Researcher: This site on a Burkholderiales contact-dependent growth inhibition immunity protein mixes greasy and charged side chains across helices and a loop. A binder has to cover the nonpolar surface without stranding polar groups away from water.

The target sequence is: MLDFWGGSVMGVHRILRCLFSACLNQDFDLIFGTADDAIRAFFDHGSRDEVLAAIEEIRAIVNMNLQESEAQKLILEDLGSCYYYPADWPSAALWLNHVVGLLGG

The starting antibody Fv is: VH: EVQLVQSGAEVKKPGDSLKISCKGSGYTFTKYQIGWVRQKPGKGLEWMGIIYPENSITRYSPSSLGQVSISVDKSISTAYLQWSSLKASDTAMYYCARYLLRRAGRRYYLLLDYWGQGTLVTVSS VL: QSVLTQPPSVSAAPGQKVTISCSGSNSNIGGRVFSWYQQLPETAPKLLIYENRPRPSGIPDRFSGSKSGTSATLGITGLQTGDEADYYCGTWLGSGGSGVFGTGTKVTVL

The two are predicted to dock like this:
Amino acid sequence: MLDFWGGSVMGVHRILRCLFSACLNQDFDLIFGTADDAIRAFFDHGSRDEVLAAIEEIRAIVNMNLQESEAQKLILEDLGSCYYYPADWPSAALWLNHVVGLLGG
Amino acid sequence: EVQLVQSGAEVKKPGDSLKISCKGSGYTFTKYQIGWVRQKPGKGLEWMGIIYPENSITRYSPSSLGQVSISVDKSISTAYLQWSSLKASDTAMYYCARYLLRRAGRRYYLLLDYWGQGTLVTVSS
Amino acid sequence: QSVLTQPPSVSAAPGQKVTISCSGSNSNIGGRVFSWYQQLPETAPKLLIYENRPRPSGIPDRFSGSKSGTSATLGITGLQTGDEADYYCGTWLGSGGSGVFGTGTKVTVL
């Protein structure tokens, strides 16, 4: 069975979903140390194409100008980040731009 | 050059406390998790737990939880395995080993790339 | 807790091939990456194979790994007396999980 690409809810933010599920999972502090270190591991081990795609997906989210409650649901529930960014960051946009910086964007 | 050097063999009695050590060298100690693995006489390998020295986050196997304590001293690149009250059933060889983080496809996983020489702990009356 | 089952022993003559299976008792082990460890008599284990690949520096090409479904296999070709050892598979059970080792397989060279 082939994964469906583009247009579907399953295809939206595909690379970022992978990044968050693989790197910001419930064990991220045991596996990587900090959320920033988890993102750095993705940068270090990911292909150039993956990293660039992640940056593009993040920027698309930031450009949606979501209400903060909508952004929290997207990041923490739909994309599955176990890192609770609201404890350390005043907004999703600020945190996501920080993530872009860690990815070299 | 990566080395994990463990403390020497121990002969103890039931009820004794014990703390054994595992000193890492040849790498940045705080950047790799340390696992503890036991091997009872004539038996296979049994995972006991893991610690990430950077933040001291630990996880224990069900059989080890509440029975033993894993800790680190980052300043001397040393991990510890500690019992407050040994039992005869704790007689085993204890290995520390370093975890290596790898990626396969979209999954990250951990494997043990360097092992200590082992510390034999004998608990008998 | 999940168990990785291996045959207790395998044996073959020098120069022959042996295979060692490693399988989980439940479907949640599927999709995991398996590593293989060799424990020579009276020594500490050492990492032999991960990701179907040889192997840290110094491990001969005779050692290979493969995976099918929820099962992993270690292959040893050109069997030598120095290969007599116990072999363990291992995996990390993913997020919220733990490390686990297989039950171990003794390889005997006839």

Modeller: None of these antibodies has been made or assayed, so every structure and binding effect is a prediction. Numbering runs sequentially along each chain. Antibody residues carry VH or VL, and the others belong to the target.

Researcher: What happens with VH R59N, Y108D and L110S together?

Modeller: This mutant is expected to reduce affinity sharply. Originally, VH R59 in CDR-H2 forms a salt bridge with D27 and rests on L30. In CDR-H3, VH Y108 covers A22, C23 and F32, while VH L110 grazes I31. The mutant has no reliable pose. Losing the bridge or putting a carboxylate against nonpolar surface could be responsible, but the effects cannot be separated. The starting Fv remains the working design.

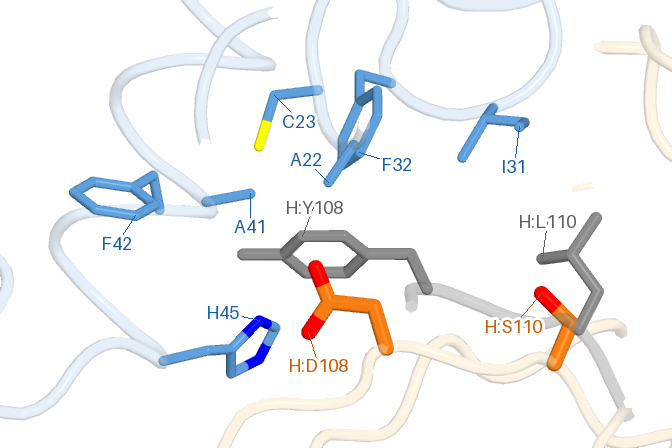
VH Y108D and L110S overlaid on the earlier pose near A22, C23, I31 and F32, with old side chains gray, new ones orange and target residues blue. Throughout, dashed lines are the polar contacts of just the one model drawn; the discussion ignores those that don't recur across predictions.

Researcher: And VH Q33Y, in CDR-H1?

Modeller: It is expected to reduce affinity greatly. The glutamine hydrogen-bonds to the backbone of L30 and I31, whereas the mutant cannot be placed confidently. A bulky, rigid tyrosine probably cannot reproduce that geometry.

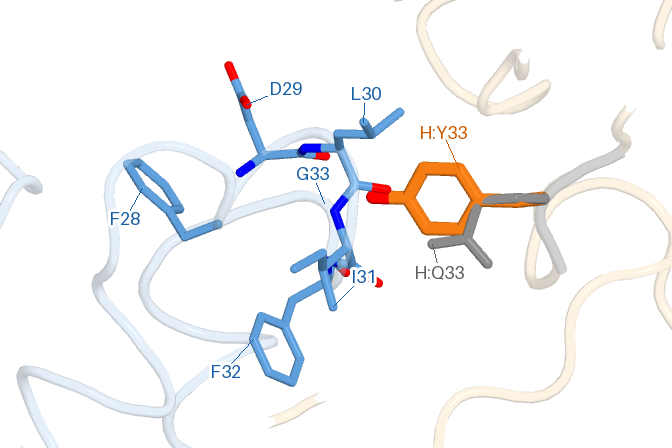
VH Q33Y overlaid on the earlier pose near target L30 and I31.

Researcher: What does VH Y52P do in CDR-H2?

Modeller: Greatly reduced affinity is expected. The tyrosine lies against L30, F32 and G33 and hydrogen-bonds to the F32 backbone. No dependable pose emerges with proline, which lacks the aromatic face and hydroxyl and may distort the CDR.

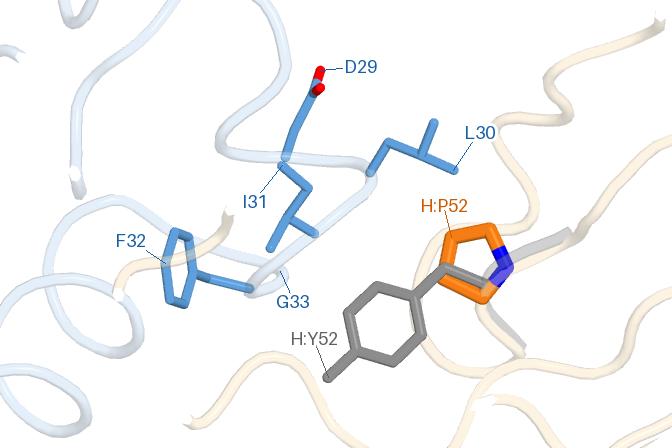
VH Y52P overlaid on the earlier pose near target L30, F32 and G33.

Researcher: How about VH I57L and Y108P with VL S95V?

Modeller: Together they are expected to reduce affinity steeply. Beforehand, VH I57 touches L30, VH Y108 covers its nonpolar patch, and VL S95 in CDR-L3 meets N25 and Q26. Afterwards, the binding mode is uncertain. Losing the aromatic ring is a plausible cause, though no replacement is isolated.

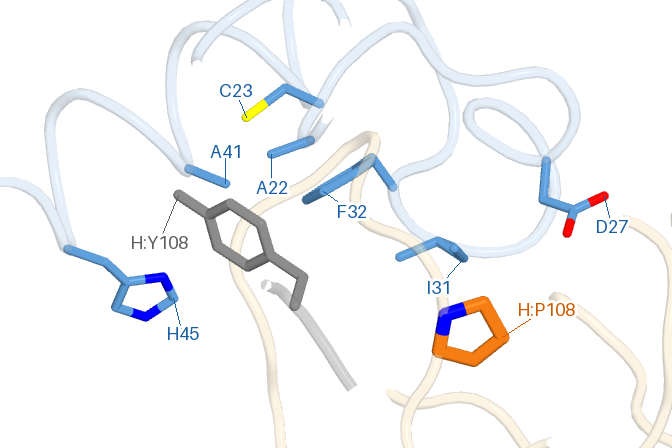
VH Y108P overlaid on the earlier pose near target A22, C23 and F32.

Researcher: What about VH K31I, in CDR-H1?

Modeller: That is expected to reduce affinity substantially. The lysine has no persistent target contact and the mutant has no trustworthy pose, so the contacts do not explain this result.

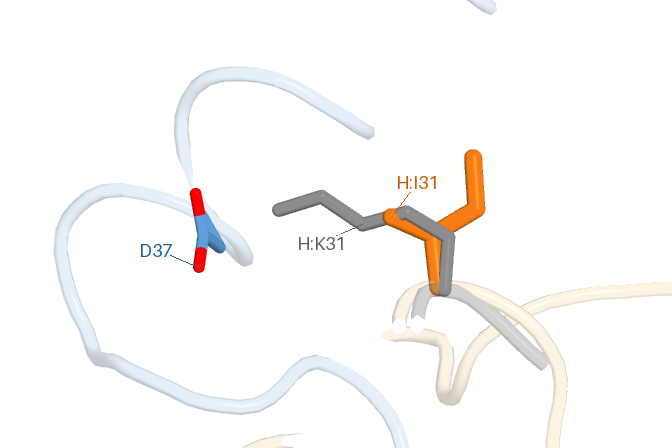
VH K31I overlaid on the earlier pose near target D37.

Researcher: And VH Y108H?

Modeller: Histidine is expected to reduce affinity severely, leaving no convincing pose. Its smaller, more polar ring probably covers A22, C23 and F32 less well than tyrosine does.

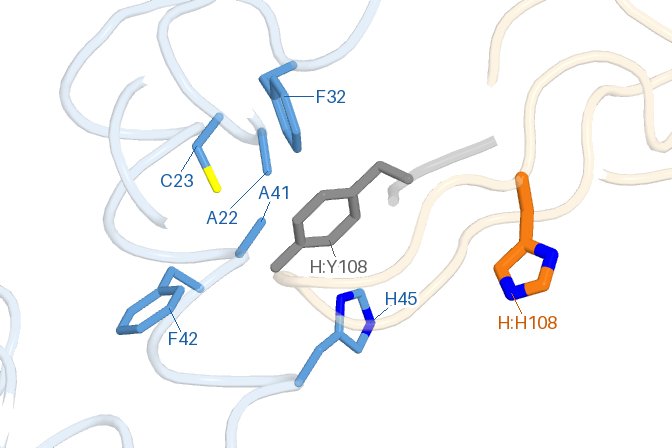
VH Y108H overlaid on the earlier pose near target A22, C23 and F32.

Researcher: And VH Y108W?

Modeller: Tryptophan is expected to enhance affinity. It keeps the contacts with A22, C23 and F32 and also reaches A41, F42 and H45, suggesting that the broader indole fills this largely nonpolar patch better. Elsewhere, VL G97 gains a backbone hydrogen bond to D27. This mutant becomes the working design.

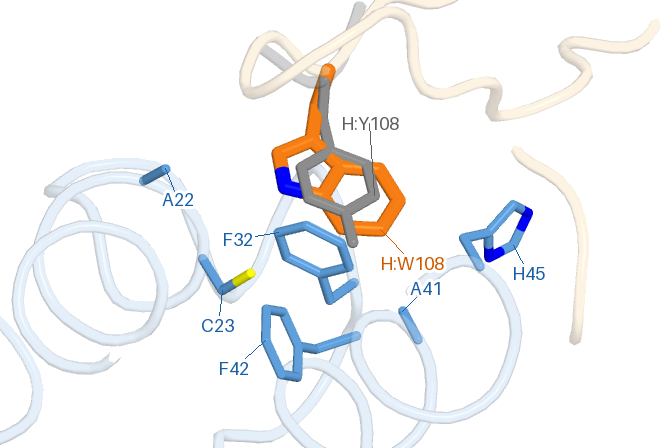
VH Y108W with target A22, C23, F32, A41, F42 and H45.

Researcher: What follows from VH I57S and R106F with VL S95E?

Modeller: The combination is expected to enhance affinity. VH S57 touches D29 and L30, as isoleucine does in the working design. In CDR-H3, VH F106 keeps arginine's contact with C18 while removing a positive charge near R14. VL S95 has no stable contact by this stage, but glutamate meets N25 and Q26 and hydrogen-bonds to the Q26 backbone. The VL G97 bond disappears. Relief of repulsion may contribute, although this mutant cannot apportion credit. All three replacements carry forward.

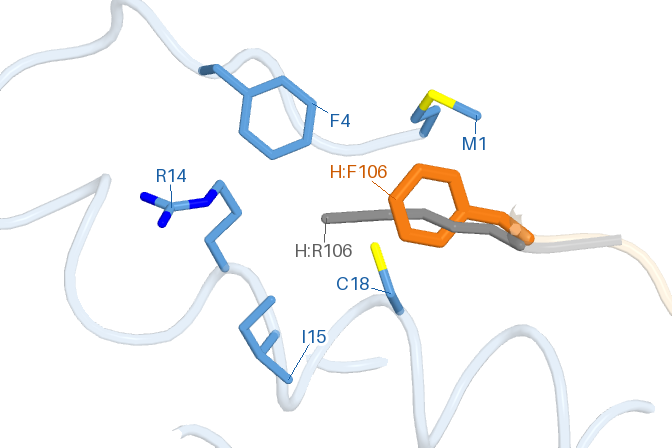
VH R106F with target R14, I15 and C18.

Researcher: How do VH I50N and Y52I fare with VL E95D?

Modeller: They are expected to reduce affinity heavily, with no reliable placement. In the working design, VH I50 and VH Y52 both press on L30, and VL E95 bonds to Q26. Added polarity and a missing ring beside that leucine might spoil the fit, but the shorter acid could also matter.

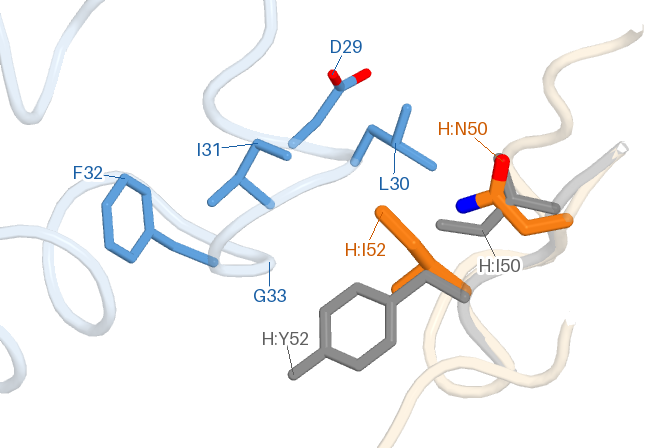
VH I50N and Y52I overlaid on the earlier pose near target L30, F32 and G33.

Researcher: What about VH R103Y, in CDR-H3?

Modeller: Enhanced affinity is expected. Arginine contacts F42 and H45 and forms a salt bridge with E50. Tyrosine lies against all three plus G46, and hydrogen-bonds to E50. Nearby, VH F106 gains I15, L19 and F42, while VH Y52 loses its bond to the F32 backbone. Broader packing apparently outweighs the lost interactions, and the replacement joins the working design.

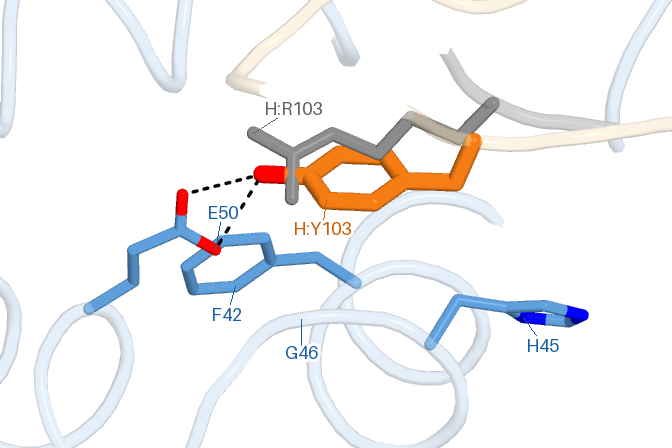
VH R103Y with target F42, H45, G46 and E50.

Researcher: What does VL L93Y do in CDR-L3?

Modeller: It is expected to leave affinity about the same. Neither side chain engages the target consistently, so the working design keeps leucine.

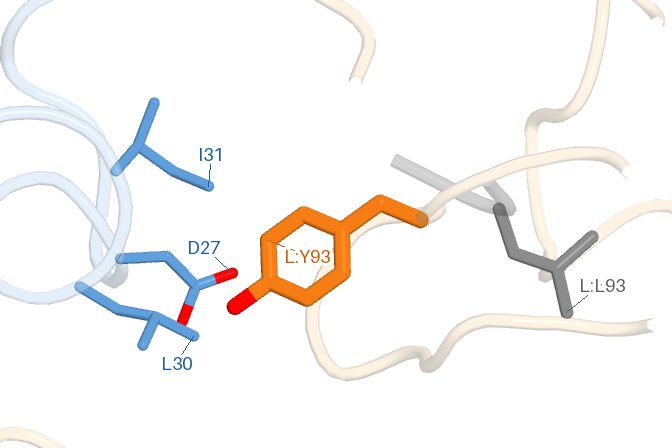
VL L93Y with target D27, L30 and I31.

Researcher: And VH Q33Y with VL E95S and G96E?

Modeller: This mutant is expected to reduce affinity drastically, and its pose is unresolved. All three original residues make hydrogen bonds to the target loop, including one from the VL G96 backbone to D27. Glutamate there might repel D27, but VH Q33Y is already damaging alone in the starting Fv, so neither VL replacement can be blamed specifically.

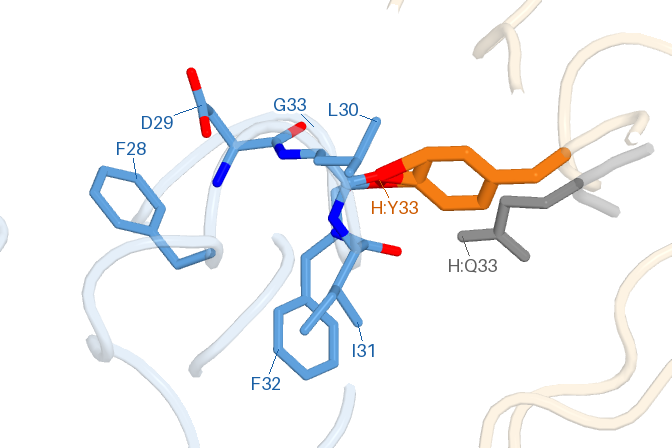
VH Q33Y with target D29, L30, I31 and F32.

Researcher: How about VH I50V, in CDR-H2?

Modeller: Little change in affinity is expected. Valine still touches L30. VH S57 gains packing and a hydrogen bond with D29, and VH R59 a salt bridge to it, while VL E95 loses its Q26 bond. The smaller hydrophobe seems adequate, but isoleucine stays.

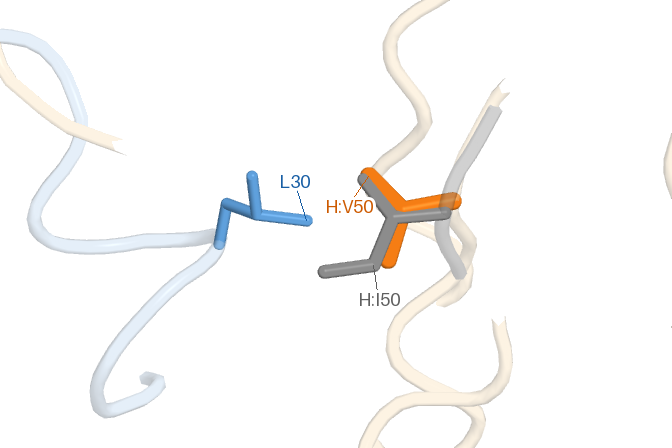
VH I50V with target L30.

Researcher: And VL E95T?

Modeller: Affinity is expected to hold roughly steady. Threonine retains contact with N25 and Q26 without the hydrogen bond, suggesting that this bond adds little. The working design keeps glutamate.

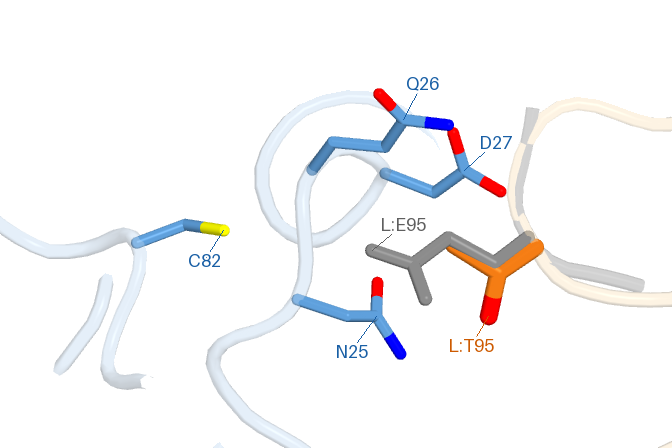
VL E95T with target N25, Q26 and D27.

Researcher: What happens with VH F106R?

Modeller: Restoring arginine is expected to reduce affinity sharply. Phenylalanine contacts I15, C18, L19, F42 and E50. Arginine gives up that packing and sits near the like-charged R14. It forms a salt bridge with E50, but VH Y103 loses its hold on that residue. This single replacement supports keeping phenylalanine, probably for both nonpolar coverage and neutrality.

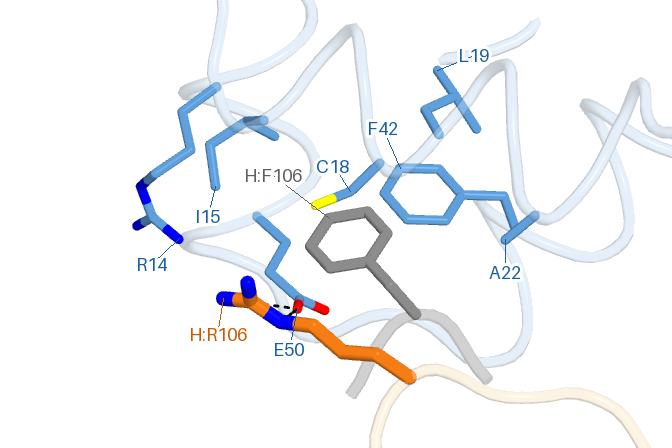
VH F106R with target R14, I15, C18, L19, F42 and E50.

Researcher: And VL E95N?

Modeller: Essentially unchanged affinity is expected. Glutamate's contacts with N25 and Q26 give way to backbone hydrogen bonds with Q26 and D27. The negative charge appears dispensable, though the working design stays as it is.

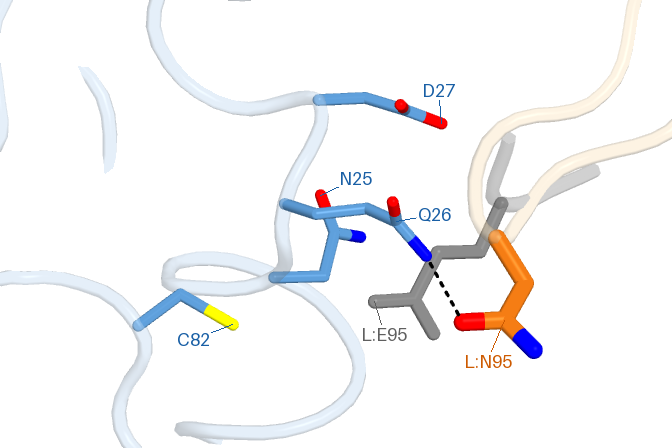
VL E95N with target N25, Q26 and D27.

Researcher: Which design comes out best overall?

Modeller: The one carrying VH I57S, R103Y, R106F and Y108W with VL S95E. Together these are expected to enhance affinity greatly over the start, and the interface is confidently modelled.

Its sequence is: VH: EVQLVQSGAEVKKPGDSLKISCKGSGYTFTKYQIGWVRQKPGKGLEWMGIIYPENSSTRYSPSSLGQVSISVDKSISTAYLQWSSLKASDTAMYYCARYLLRYAGFRWYLLLDYWGQGTLVTVSS VL: QSVLTQPPSVSAAPGQKVTISCSGSNSNIGGRVFSWYQQLPETAPKLLIYENRPRPSGIPDRFSGSKSGTSATLGITGLQTGDEADYYCGTWLGEGGSGVFGTGTKVTVL

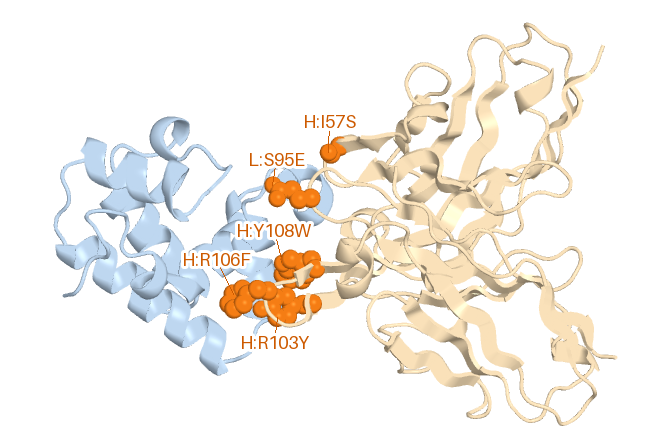
The final complex, with the target pale blue, the binder pale orange and side chains that differ from the start as orange spheres.

Researcher: So what does this target want from a binder?

Modeller: The predictions favor large aromatic side chains in CDR-H3 against the helices: VH W108 spanning A22, F32 and F42, VH F106 over I15, C18 and L19, and VH Y103 along H45 with a hydrogen bond to E50.

At the target loop, they favor keeping VH Q33 for backbone hydrogen bonds, with VH Y52 and isoleucine or valine at VH 50 around L30. VH R59 and VL G96 engage D27, although neither is varied alone. VL 95 accepts glutamate, threonine or asparagine.

They argue against histidine at VH 108, arginine at VH 106, tyrosine at VH 33, proline at VH 52 and, for unclear reasons, isoleucine at VH 31. On these helices, broad aromatic coverage is predicted to serve better than a salt bridge to E50.